The target is the ribosomal subunit interface protein from the Parcubacteria group.

Target sequence: MNLQIHNHNFDLTESFQEYLQMRFDSLEKYQEKIIYCKVELSRDQKHQKGEVYTVEAHLGLPNKNTLTVRETHSDARAAVDLVQDKLARQLRKFKDKYTSKARKKNKYFKSLKFWSKKE

Starting binder sequence: QLSDEEIDDITDRIVTNVTDAVVDAIEESGLEGQLSDEEIEDIIESAIWTAINIANAIENAARARAQQ

This is the structural model for those sequences.
Amino acid sequence: MNLQIHNHNFDLTESFQEYLQMRFDSLEKYQEKIIYCKVELSRDQKHQKGEVYTVEAHLGLPNKNTLTVRETHSDARAAVDLVQDKLARQLRKFKDKYTSKARKKNKYFKSLKFWSKKE
Amino acid sequence: QLSDEEIDDITDRIVTNVTDAVVDAIEESGLEGQLSDEEIEDIIESAIWTAINIANAIENAARARAQQ
């Protein structure tokens, strides 16, 4: 997929960009129609523990829906992994559960529409 | 810090509860005859993603407070 990377005080090396691309490309197995992916990368030093890296991803989904996940870690690649893992879990859960439940609800509503048209 | 299982459980409950709430609201309003199948699906889907994003934002706010 095409990533739009927004960098904020972060040393964005070529190897890190390749890592981002690989991790976020793997999301396509859960959702075939990711419209866009924007990733915001930042480094923050205001914490007692030294540097803290924040990764925030914004997925554009069909029908103008979005999914936003934000994770923070002392290691930049670990922050990417946390974001990707949470995106993957939420996309998969939606696909598996909503698709089955939505089909059952549509069958129910078709029955109601049939009865309401009797008059 | 939510575990993978906790994230899955919260997401699963959101999908189930929001779907049921929207269906109930449509039925109670009597609007099911004025909406296409596709419109109902779009409303439910949008409500679910909105709720998931709100839950993620709550988690982010709680985490930021713990860093004080």

All structures and binding outcomes here are computed by a structure prediction model, and none has been measured experimentally.

## Variant 1: positions 37 and 49

Mutating the binder with D37->Y and W49->Y lowers predicted affinity. In the binder's second helix, D37 gives up salt bridges to target K110 and K113. Tyrosine at 49 still meets target L61, N65, L67 and F94 but misses L91, suggesting that the smaller ring fills this patch less well. The template, meaning the best design so far, remains the starting sequence.

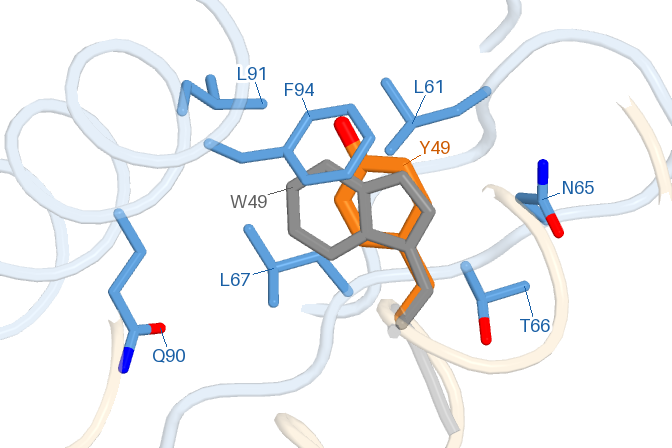
W49->Y, with the old side chain in gray, the new one in orange and target residues including L67, L91 and F94 in blue. Here and below, any dashes link polar atoms that lie close in one sampled model; the text counts only contacts that most of the models share.

## Variant 2: positions 45 and 63

The calculation favors E45->V with R63->Q, and this becomes the template. Valine lies against target F94 and Y98 as glutamate did, and a nonpolar group plausibly suits those rings better. Position 63 loses a salt bridge to target E71 and a hydrogen bond to the R70 backbone. Neither mutation can be credited separately.

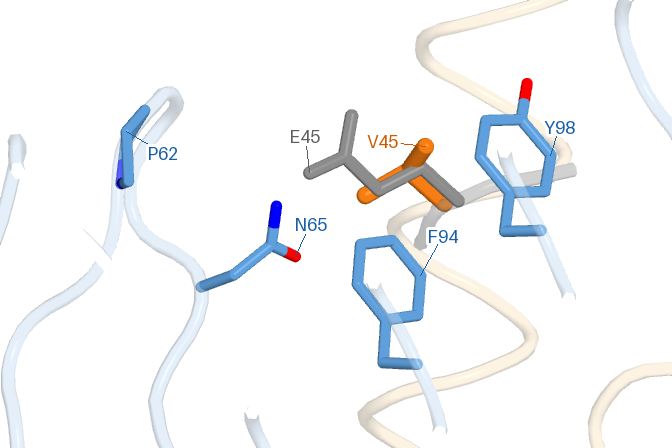
E45->V beside target F94 and Y98.

## Variant 3: position 44

I44->L is disfavored and discarded. Isoleucine only grazes target Y98, whereas leucine rests on Y108 and F109. The binder shifts, and its V15 and I48 lose target Y98, so the altered branching may disturb neighboring packing.

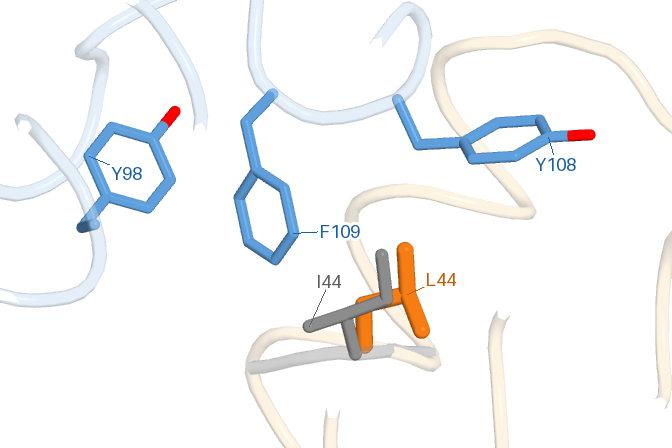
I44->L with target Y98, Y108 and F109.

## Variant 4: positions 40 and 44

With I40->V and I44->M, predicted affinity is lower, and the template stands. The shorter valine loses target F109, while methionine reaches K105. Again the binder moves and its V15 leaves target Y98, perhaps another sign of disturbed packing.

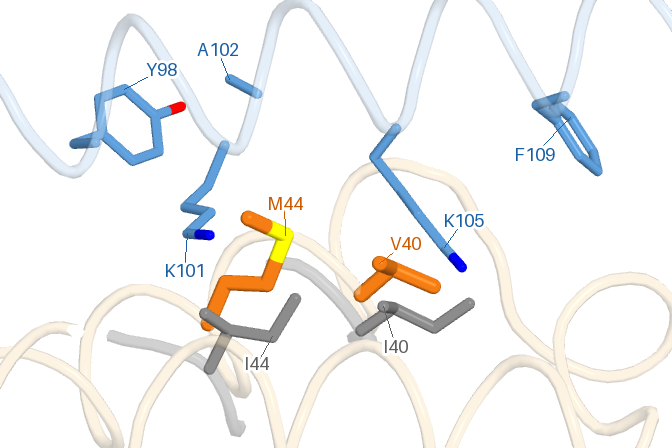
I40->V and I44->M with target Y98, K105 and F109.

## Variant 5: position 37

D37->N leaves predicted affinity about the same and is not kept. The neutral amide gives up the salt bridge to target K113 and only brushes K110, so that bridge seems to contribute little.

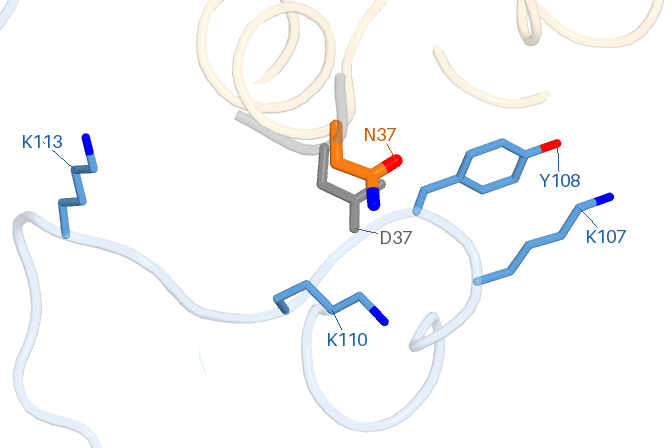
D37->N near target K110 and K113.

## Variant 6: positions 27 and 56

The pair E27->K and N56->D is strongly disfavored and dropped. Binder N56 hydrogen-bonds to target K86, Q90 and the backbone of T68. Aspartate keeps Q90 and forms a salt bridge with K86 but loses the backbone bond, probably because it lacks the amide's donor group. Position 27 also loosens against target Y108, and the binder shifts.

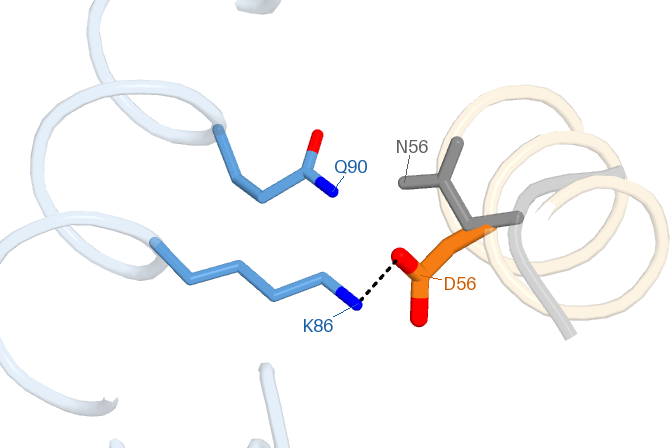
N56->D near target K86 and Q90, with the old binder overlaid on the new pose.

## Variant 7: positions 45 and 49

Predicted affinity is far lower for V45->H with W49->S, so neither is kept. Histidine retains the contacts with target F94 and Y98. Serine, however, loses target L61 and L91 and only skims L67 and F94. Uncovering this hydrophobic patch is the likelier cause.

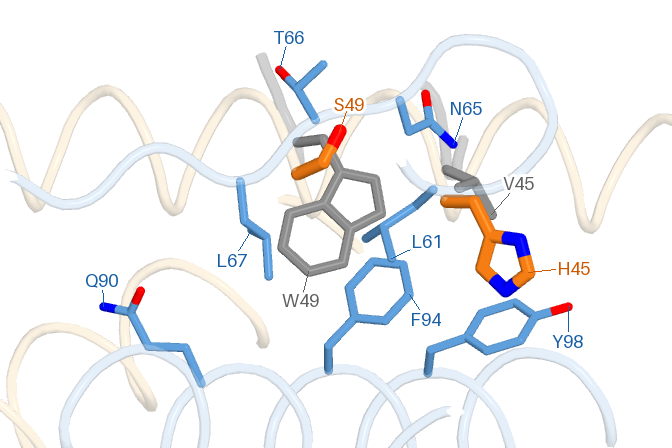
V45->H and W49->S with target L61, L67, F94 and Y98.

## Variant 8: positions 19 and 56

The calculation strongly disfavors T19->G with N56->H, leaving the template unchanged. Histidine sits against target K86 and Q90 without any of asparagine's hydrogen bonds, and the binder moves. Glycine nearly loses target K101 and may also destabilize the binder's first helix.

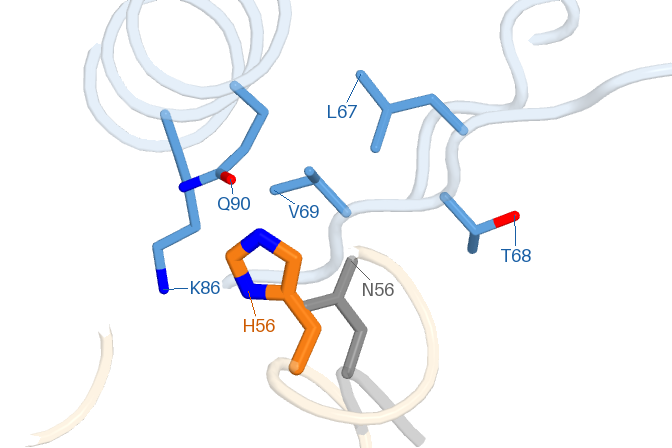
N56->H with target T68, K86 and Q90.

## Variant 9: positions 4 and 8

D4->A and D8->Q together give lower predicted affinity and are set aside. Both aspartates, early in the binder's first helix, form salt bridges with target R89. Neither replacement holds a lasting contact, and binder I7, T11 and D12 lose packing too, suggesting that this end of the helix needs an anchor.

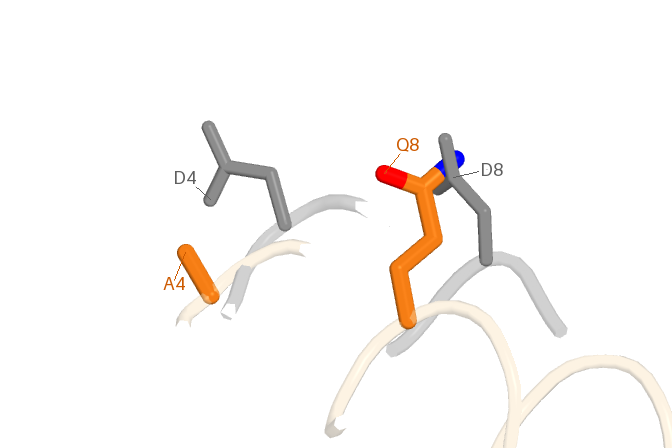
D4->A and D8->Q, with the old binder overlaid on the new pose and no target residue near enough to draw.

## Variant 10: position 4

D4->P gives higher predicted affinity and joins the template. Proline stays against target R89 without the salt bridge, so charge at position 4 appears dispensable. The contacts do not explain the gain, though proline often suits the start of a helix.

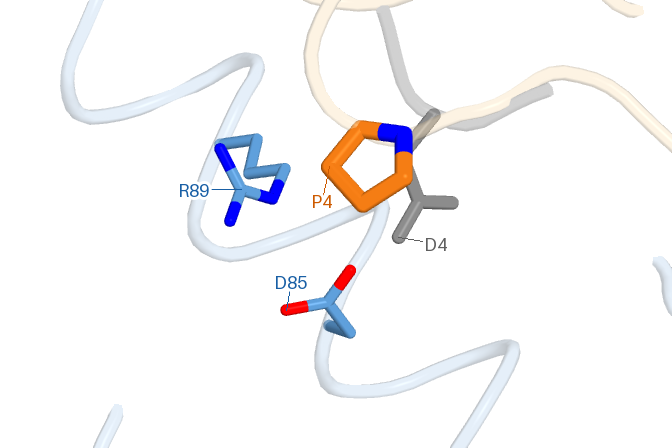
D4->P beside target D85 and R89.

## Variant 11: position 32

The calculation is roughly indifferent to E32->D, which is not carried forward. This binder loop residue goes from no persistent contact to a glancing one with target Y108, consistent with a peripheral role.

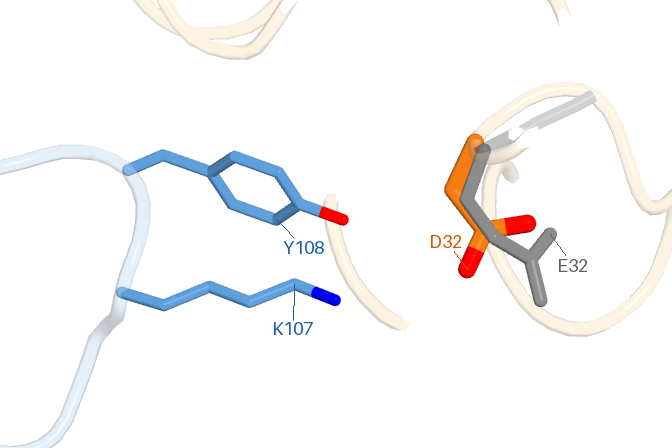
E32->D near target K107 and Y108.

## Variant 12: positions 16 and 23

With T16->D and V23->E, predicted affinity is essentially unchanged, and the template stays. Binder D16 takes over the salt bridge to target K97 from binder D12, which turns to target K93. Position 23 loses its packing against target F109. These effects may be small or may cancel.

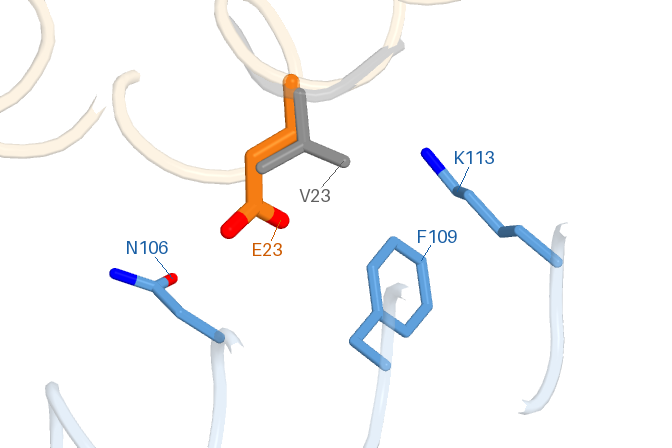
V23->E with target N106, F109 and K113.

## Variant 13: positions 7 and 8

Combining I7->V with D8->H makes predicted affinity much lower, and both are dropped. Valine no longer reaches target K86, while histidine loses the salt bridge to R89 and the packing on K93. The binder shifts, which again points to an anchoring role for this stretch.

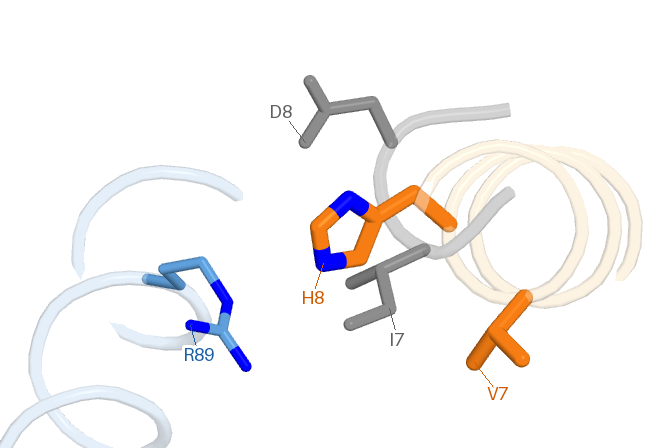
I7->V and D8->H near target R89, with the old binder overlaid on the new pose.

## Variant 14: positions 11 and 49

T11->W with W49->I is heavily disfavored and not retained. Isoleucine keeps target N65 and F94 but loses L61, L67 and L91. Tryptophan at 11 keeps target K93 but loses Q90, and the binder is displaced. Too little bulk at 49, too much at 11, or both could be responsible.

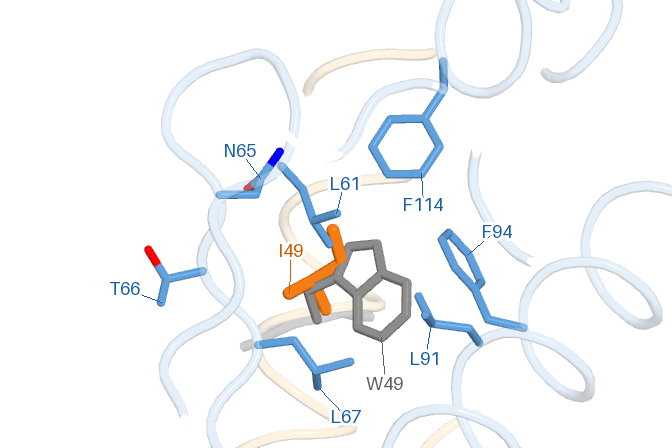
W49->I with target L61, L67, L91 and F94.

## Variant 15: position 63

Q63->T makes no appreciable difference to predicted affinity, so glutamine stays. It makes only faint contact with target E71 and T72, and threonine has no stable partner, so little seems to be at stake.

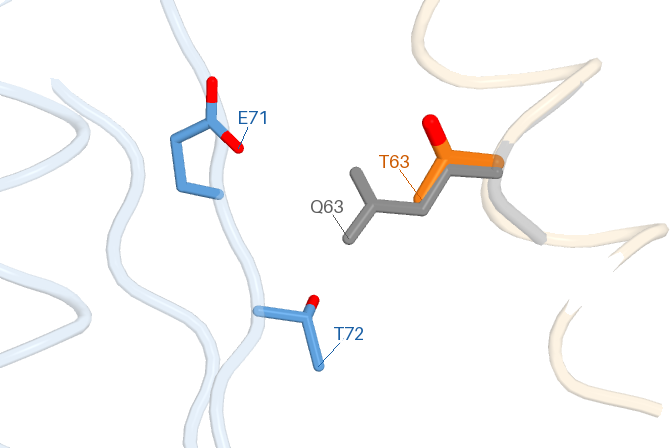
Q63->T near target E71 and T72.

## Variant 16: positions 8 and 11

For D8->M with T11->L, predicted affinity is far lower, and the template holds. The salt bridge to target R89 and the packing on Q90 and K93 disappear as the binder shifts. Larger nonpolar side chains appear poorly matched to this polar, positively charged face of the target helix.

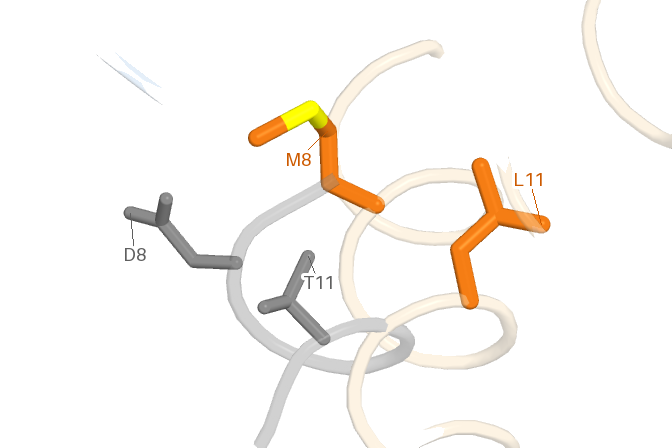
D8->M and T11->L, with the old binder overlaid on the new pose and no target residue within drawing range.

## Variant 17: positions 15 and 24

V15->I with D24->E is favored by the calculation and becomes the template. Valine contacts target K97 and Y98, whereas the larger isoleucine lies against K93, F94 and K97. The binder resettles, and its T16 gains a hydrogen bond to target K97. Position 24 has no lasting contact before or after, so I15 is the likelier contributor, although it is not tested alone.

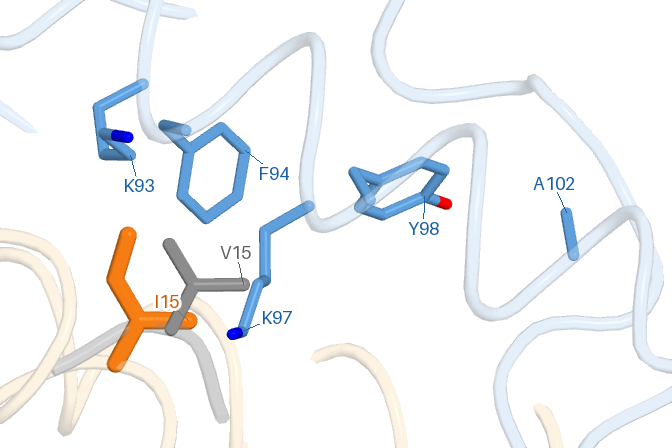
V15->I with target K93, F94, K97 and Y98.

## The resulting design

The best design overall carries D4->P, V15->I, D24->E, E45->V and R63->Q, and its predicted affinity is far higher than that of the start.

Final binder sequence: QLSPEEIDDITDRIITNVTDAVVEAIEESGLEGQLSDEEIEDIIVSAIWTAINIANAIENAAQARAQQ

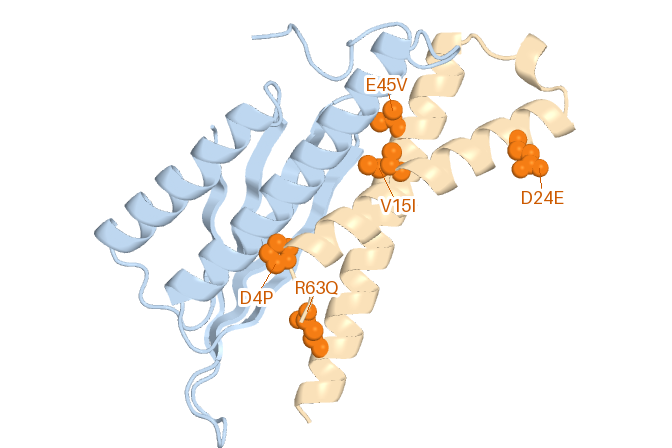
The final complex, with the target in pale blue, the binder in pale orange and side chains that differ from the start as orange spheres.

On the binder's second helix, the predictions favor tryptophan at 49 to cover target L61, L67, L91 and F94, with a nonpolar valine at 45 against F94 and Y98. They prefer asparagine at 56, which bonds to the backbone of a target strand, and isoleucine over leucine at 44.

On the first helix, they favor proline at 4 and aspartate at 8, both facing target R89. Binder I7, T11 and I15 pack along the same target helix. Binder positions 32, 37 and 63 tolerate modest substitutions.

The calculation disfavors variants that shrink binder W49, replace the amide of N56 or remove the charge of D8. Each of those changes comes paired with another mutation, so the case for avoiding them rests on a repeated pattern rather than on isolated tests.